A nanobody against a bacterial PIN-family toxin

The starting design is a 113-residue nanobody set against a largely helical face of its target, a putative PIN-family toxin component of a bacterial toxin-antitoxin system.

Target sequence: MKVVLDSNIYIAAFSSRGLCSSLFELCLDSTTILISEHIISEVSKNLIKKIKLPADKTNDIIIYLREQCIVKGYKKLSEKVCRDADDDNILALACDNRADYIITGDKDLLVLKKFDLIPIIDPREFWIIIKSKEGNSKNTMN

Starting nanobody: QVQLQESGGGLVQPGGSLRLSCAASGTTSTIVLMGWYRQAPGKERELVASIIYDFVPNYAESVEGRFTISRDNVKNTLYLQMNSLKPEDTAMYYCRDVGTKSWGQGTQVTVSS

The predicted pose of the binder on its target:
């Protein structure tokens, strides 16, 4: 299963305990995470500027993302789809690389429900889906 | 390839405490996400706690408030402080580097009166 996580999922995952940090761990274990240089740049910038994470720790996280995720390029969308051009980059990455899901908390992306037959879902909905697939048994709570 | 060595298991009475250690060595990859897992006899291996780097911990509901995960990135050592131990915590405890999917050999924790 190939997934695209929005930049804000990573930023939340590396800044506090909660659903996004648990989801990121689960995705590393159970999925192939597709990431772009654009997402990496956004994550690095926001970890330093918004979260105030030390630059050396931020660099370690970025190296880790490059090692654990599949870094992919993509063709830009032929037409503007979202109000924010950064959101179009997420759609393009997913579409050009045949992702199975786009996971985001961004309402502007979520309102589309899907793009090129790729579901766009929030972190909680995806947690339920992946736990269901992982637990082909009665062990879905852990 | 990363090598993981657990220690600190043993026999303890209910309500007691143990501290597990996991030394990581031999890696060429950046280690960011580590965790503790456990397996009781006849049960599947389950997540107990995980930590991103040294500052974003996550816990299984069954151990929240009783167990504390921590990591020393200089020593490359992962810790699990286990307090208020219950017979249900009896299991083999494993250290894991989640990114490389590498496991230690485990350390036995037995909680028995």
């Amino acid at each position: 299963m190939k997934v695209v996580l929005d930049s804000n999922i990573y930023i939340a995952a590396f800044s506090s305990r909660g659903l996004c940090s648990s989801l990121f761990e689960l995705c590393l274990d159970s999925t192939t995470i597709l990431i772009s240089e654009h997402i990496i740049s956004e994550v690095s910038k926001n970890l330093i500027k918004k979260i105030k994470l030390p630059a050396d720790k931020t660099n370690d996280i970025i190296i880790y993302l490059r090692e654990q995720c599949i870094v992919k390029g993509y063709k830009k969308l032929s037409e503007k789809v979202c109000r924010d051009a950064d959101d179009d980059n997420i759609l393009a990455l997913a579409c050009d690389n045949r992702a199975d899901y786009i996971i985001t908390g961004d309402k502007d992306l979520l309102v589309l429900k899907k793009f090129d037959l790729i579901p766009i879902i929030d972190p909680r909905e995806f947690w339920i889906i992946i736990k269901s697939k992982e637990g082909n048994s009665k062990n879905t709570m852990n | 390839q990363v090598q993981l060595q657990e220690s600190g298991g043993g026999l303890v009475q209910p309500g007691g405490s143990l501290r597990l250690s996991c030394a990581a060595s031999g890696t060429t990859s950046t280690i960011v996400l580590m965790g503790w897992y456990r397996q009781a006899p006849g049960k599947e291996r389950e997540l107990v706690a995980s930590i991103i780097y040294d500052f974003v911990p996550n816990y299984a509901e069954s151990v929240e408030g009783r167990f504390t995960i921590s990591r020393d990135n200089v020593k490359n050592t992962l810790y699990l402080q286990m307090n208020s131990l219950k017979p249900e915590d009896t299991a083999m405890y494993y250290c894991r580097d989640v990114g490389t999917k590498s496991w230690g050999q485990g350390t036995q924790v037995t909680v028995s009166s």

Each chain is numbered sequentially, without an antibody numbering scheme. In CDR1, V32 and L33 rest against the target's Y64, L33 also meets target E25, and the backbone of T30 hydrogen-bonds to target E67. In CDR2, I52 and V56 cover the target's F14, and F55 reaches target L53 and K57. Hydrogen bonds join binder S50, Y53 and N58 to target E25, D60 and S21, respectively. In CDR3, V98 lies against the target's L28 and K101 against target D29. Salt bridges link binder D54 to target K57, binder R96 to target D29, and the nanobody framework's E64 to target R17.

All structures and outcomes here are computed, not measured, with each mutation's effect inferred from the predicted interface. Every mutant is made from the best design so far, and mutations always refer to the binder.

1. With S29N in CDR1 and N58L in CDR2, the binder is predicted to hold the target less firmly. Binder S29 only grazes the target's E67, whereas N58 hydrogen-bonds to target S21, a bond leucine cannot make. That loss is a plausible cause, but the mutant has no reliable modelled pose and the two mutations cannot be separated. Both are dropped.

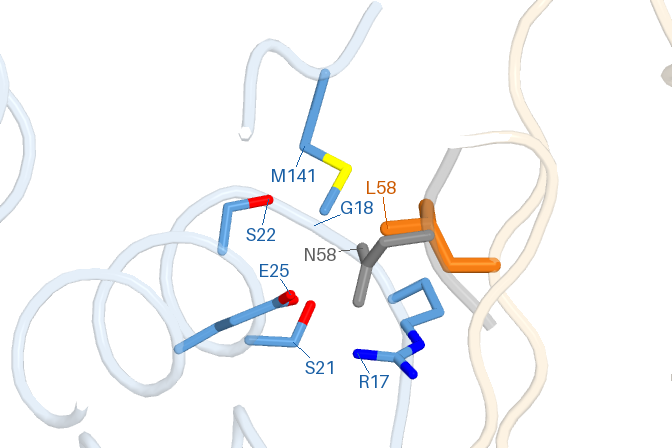
N58L near the target's R17, G18, S21, S22 and E25, with the old side chain in gray, the new one in orange and target residues in blue. Each close-up shows one of several predicted models, with close polar atoms joined by dashes; only those that persist from model to model count as bonds in the text.

2. Between V98L in CDR3 and the best design so far, the predicted advantage in binding goes to the existing design. Valine rests against the target's L28, and leucine would keep that hydrophobic character with a longer reach. The model settles on no dependable pose, however, so contacts cannot explain the result. V98 stays.

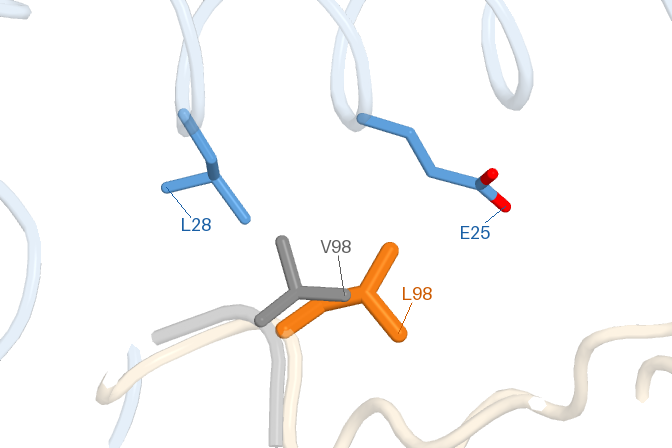
V98L beside the target's E25 and L28.

3. Predicted binding by the L33V mutant, altered in CDR1, far surpasses that of the best design so far. Leucine touches the target's E25 and Y64; the shorter valine keeps both and adds target F24 and L28. Nearby, binder S29 and T30 gain hydrogen bonds to target E67 and D60, respectively, and V32 meets target I61, although binder F55 leaves target K57. A smaller residue touching more of the target suggests that leucine props the loop away from this largely hydrophobic patch. L33V is carried forward.

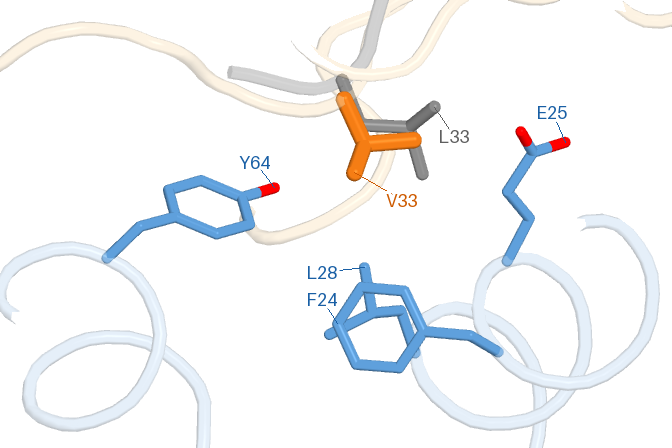
L33V among the target's F24, E25, L28 and Y64.

4. With V98F in CDR3, the binder is expected to grip the target more firmly. Valine now touches the target's L28 and D29, while phenylalanine lies against target E25 and D29. The gain comes despite lost hydrogen bonds from binder S29 to target E67 and from binder N58 to target E25. The flat ring may cover the carbon portions of those acidic side chains well. Size alone is a doubtful explanation, since leucine fared worse here, albeit before L33V. V98F joins the best design so far.

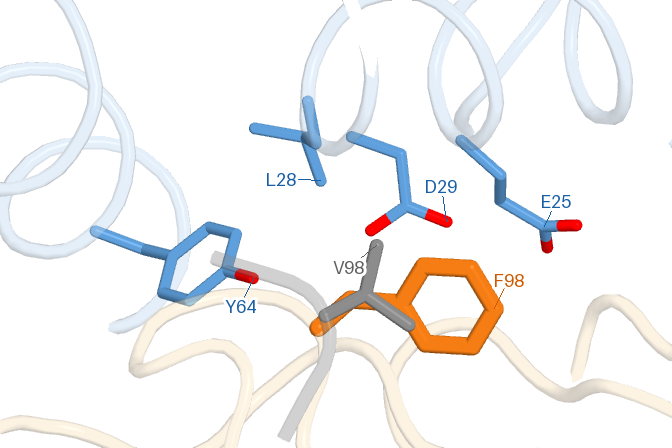
V98F with the target's E25, L28, D29 and Y64.

5. Set I51R and I52L, both in CDR2, against the best design so far, and predicted binding strongly favors the existing design. Position 51 only skims the target's E25 with either side chain, so arginine gains no salt bridge. I52 contacts target F14, S21 and E25, whereas leucine keeps F14 and trades the others for F24. Binder V56 loses target F14 and S16, and binder N58 loses its hydrogen bond to the target's G18 backbone. New contacts by binder S29, Y53 and F55 apparently do not compensate. Either mutation could be unsettling the loop, and neither is kept.

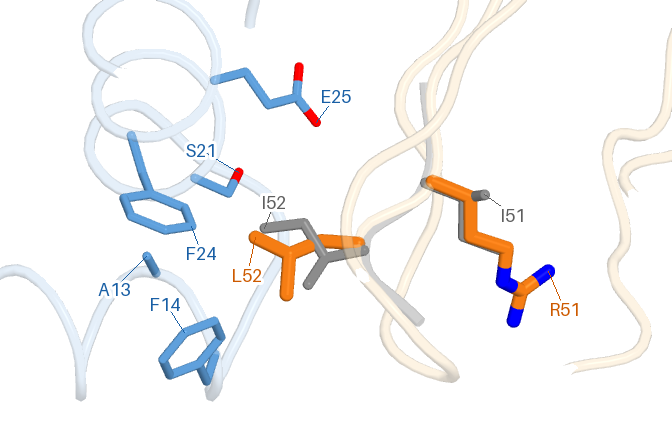
I51R and I52L, with the target's A13, F14, S21, F24 and E25.

6. Computed binding by the V32F mutant, changed in CDR1, falls far behind that of the best design so far. Valine rests on the target's Y64, and phenylalanine extends to target D60 and I61 as well. Meanwhile, the backbone of binder G99 loses its hydrogen bond to target Y64. The ring may be too bulky to fit without disturbing CDR3, so touching more residues need not mean fitting better. V32 stays.

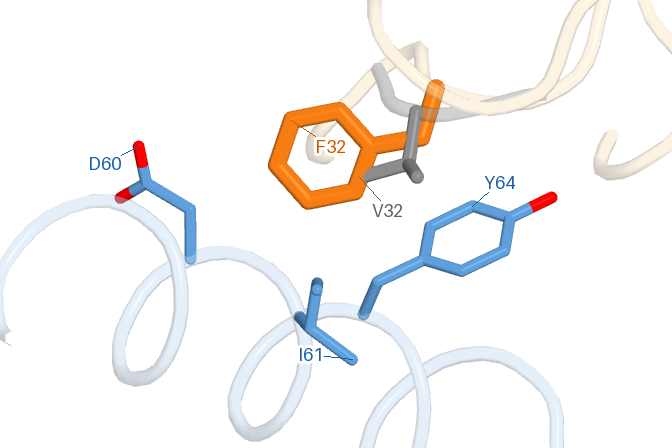
V32F against the target's D60, I61 and Y64.

7. With T30S and V32I in CDR1, the binder holds the target more firmly in the prediction. T30 touches the target's D60 and hydrogen-bonds to target E67 through its backbone. Serine keeps that bond, adds a side-chain bond to the same glutamate, and lies against target Y64 instead of D60. Isoleucine at 32 retains valine's contact with target Y64 and extends to target D60. The pair seems to share out this helix surface more effectively, though this mutant cannot apportion the credit. Both are carried forward.

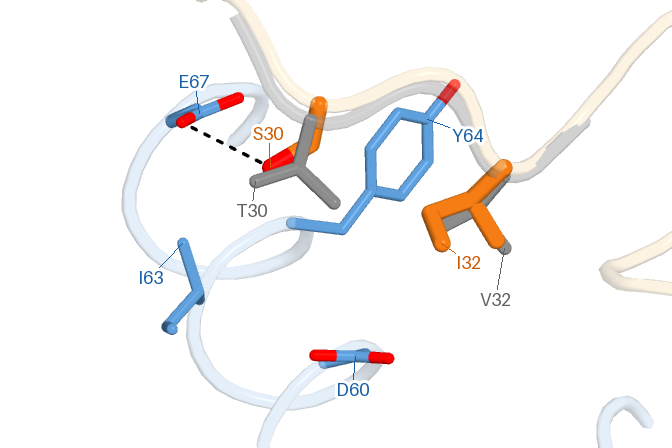
T30S and V32I along the target's D60, I63, Y64 and E67.

8. Comparing V33L in CDR1 plus Y53F in CDR2 with the best design so far, the existing design has a large predicted advantage. Restoring leucine at 33 keeps the target's E25 but gives up target L28 and Y64. Phenylalanine at 53 still lies along target K57 and D60 and adds I61, but lacks the hydroxyl that bonds to D60. Binder S30 also loses target Y64 and its backbone bond to target E67, and binder I52 leaves target S21. Mutant 3 already argues against leucine at 33, so the hydroxyl's own contribution remains uncertain. Both mutations are discarded.

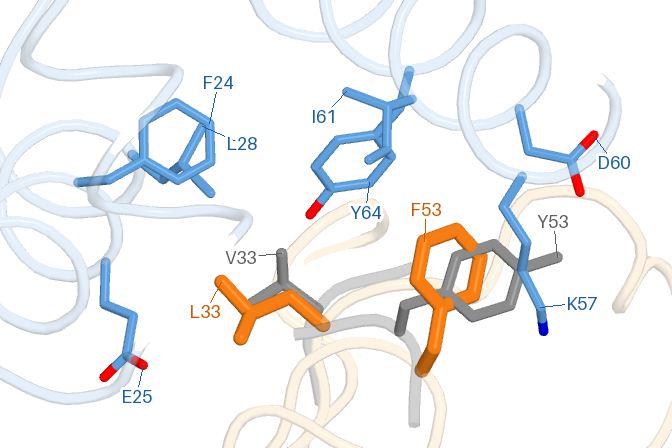
V33L and Y53F, with the target's F24, E25, L28, K57, D60, I61 and Y64.

9. Modelled binding by the CDR2 mutant carrying I52V and F55Y trails the best design so far by a wide margin. Valine at 52 keeps the target's F14 but no longer reaches target S21. Tyrosine at 55 retains target L53, meets target F14 and hydrogen-bonds to its backbone. Binder V33 and K101 gain contacts too, but S30 loses target Y64 and its backbone bond to target E67, and binder N58 loses its bond to target S22. The local gain may come at the expense of the overall fit, with either mutation responsible. Neither is retained.

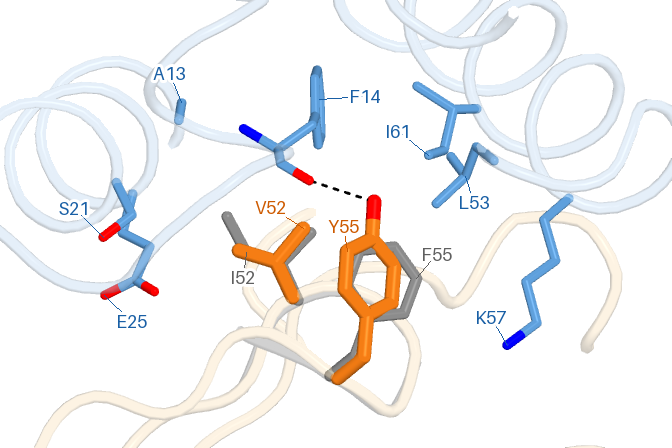
I52V and F55Y near the target's A13, F14, S21, E25, L53, K57 and I61.

10. With S50E in CDR2, the binder's predicted hold on the target is much weaker. Serine hydrogen-bonds to the target's E25, while glutamate presses a second negative charge against it. Binder N58 also loses its bond to target S22. Replacing a small hydrogen-bond donor with a larger, repelling group probably explains the drop. S50 stays.

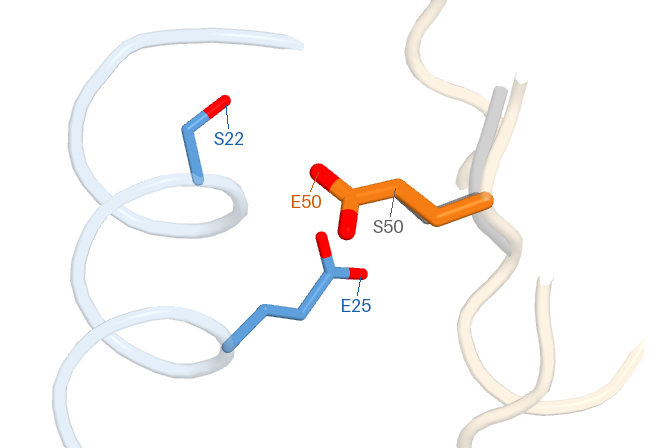
S50E beside the target's S22 and E25.

11. In S30T versus the best design so far, predicted binding favors the existing design. In this CDR1 position, serine touches the target's Y64 and bonds to target E67 through both backbone and side chain. Threonine only brushes target D60, Y64 and E67. It also has a hydroxyl, so its extra methyl group may hinder the close approach those bonds need. This reversal isolates one half of mutant 7 and shows that serine helps when I32 is present. S30 is kept.

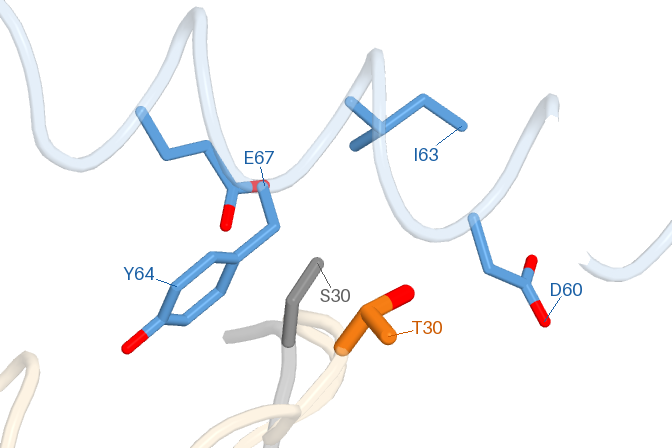
S30T near the target's D60, I63, Y64 and E67.

12. Binding by the K101E mutant, altered in CDR3, is predicted to lag far behind that of the best design so far. Lysine now makes only glancing contact with the target's L28 and D29, and glutamate finds no lasting partner. The binder shifts its pose, and its G99 backbone loses the bond to target Y64. Repulsion from target D29 is a reasonable inference: charge can matter even where direct contact is slight. K101 stays.

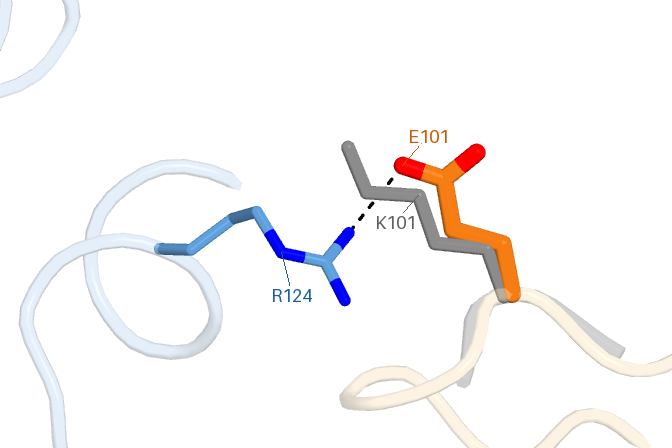
K101E, with the old binder laid onto the new pose and the target's R124 drawn.

13. With Y53V in CDR2, the binder is computed to hold the target far less firmly. Tyrosine lies along the target's K57 and D60 and hydrogen-bonds to the aspartate. Valine touches only target I61. It is probably too short to cover the same surface, and it has no polar tip to offer. Y53 remains.

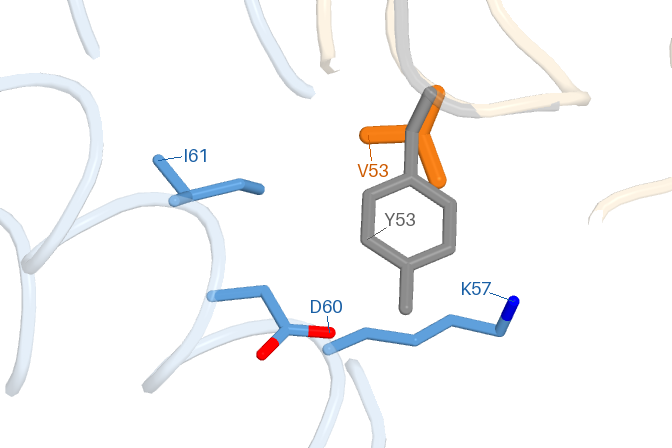
Y53V with the target's K57, D60 and I61.

14. Between I51M in CDR2 and the best design so far, predicted binding is about a tie. Both side chains merely skim the target's E25, and binder I32 loses its contact with target D60 at no evident cost. Position 51 seems peripheral enough to tolerate this hydrophobic swap. With nothing gained, I51 stays.

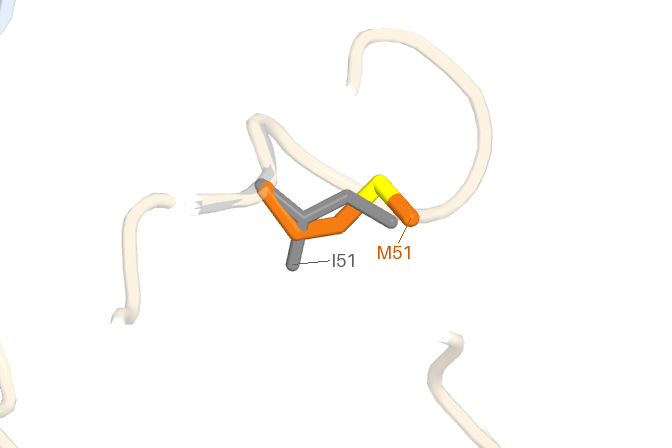
I51M, with no target residue close enough to be drawn.

15. Predicted binding by the K101R mutant, changed in CDR3, resembles that of the best design so far. Where lysine grazes the target's L28 and D29, arginine rests against D29 and hydrogen-bonds to the backbone of target L28, D29 and T31. Binder F98 gains target L28, while binder I32 loses target D60. The new bonds bring no net benefit. Taken with K101E, this suggests that charge matters more here than particular contacts. K101 is retained.

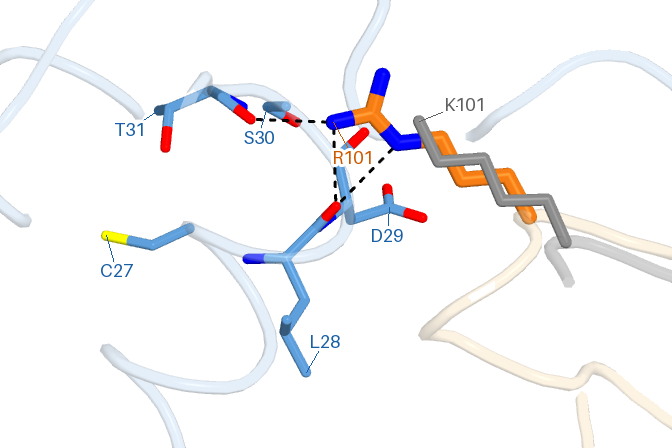
K101R beside the target's C27, L28, D29, S30 and T31.

16. With Y53G and Y59S in CDR2, the binder is expected to grip the target less firmly. Glycine gives up tyrosine's contacts with the target's K57 and D60, including the hydrogen bond, while position 59 just brushes target R17 before and after. Binder I32 loses target D60, and binder N58 its bond to target S22. Binder F55 picks up target K57 and I61, perhaps partly filling the vacated space. That could explain why the drop is milder than for Y53V, though Y59S clouds the comparison. Neither mutation is kept.

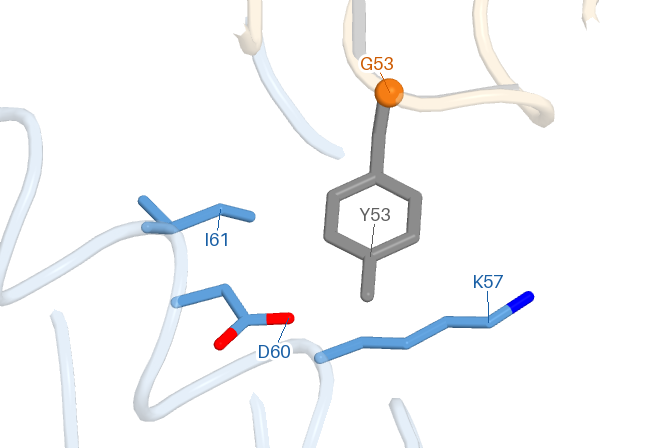
Y53G with the target's K57, D60 and I61.

The best design overall is mutant 7, which carries T30S, V32I, L33V and V98F. Its interface is modelled with confidence, and it is predicted to bind far better than the starting design.

Final nanobody: QVQLQESGGGLVQPGGSLRLSCAASGTTSSIIVMGWYRQAPGKERELVASIIYDFVPNYAESVEGRFTISRDNVKNTLYLQMNSLKPEDTAMYYCRDFGTKSWGQGTQVTVSS

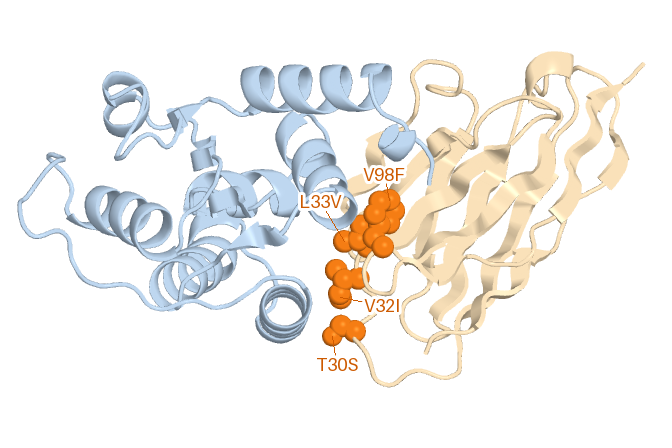
The whole final complex, with the target in pale blue, the binder in pale orange and the side chains that differ from the start as orange spheres.

Against this target, the predictions favor a compact CDR1. That means serine at binder position 30 to bond with target E67, a modest aliphatic side chain at 32 against target Y64, and valine at 33 beside target E25, L28 and Y64. In CDR3, they favor phenylalanine at 98 over target E25 and D29, and a positive residue at 101. The bond from binder G99's backbone to target Y64 appears worth protecting.

In CDR2, they favor a small hydrogen-bond donor at 50 facing target E25, and tyrosine at 53 along target K57 and D60. Hydrophobic I52, F55 and V56 cover the target's F14 and L53, while polar N58 bonds to target G18, S21 and S22, although none of these binder positions is varied alone. The salt bridges from binder D54, E64 and R96 to target K57, R17 and D29 persist in the final design but are untested. The predictions disfavor extra bulk at 30 or 33, a phenylalanine ring at 32, small replacements for Y53, and negative charge at 50 or 101, near the target's acidic E25 and D29.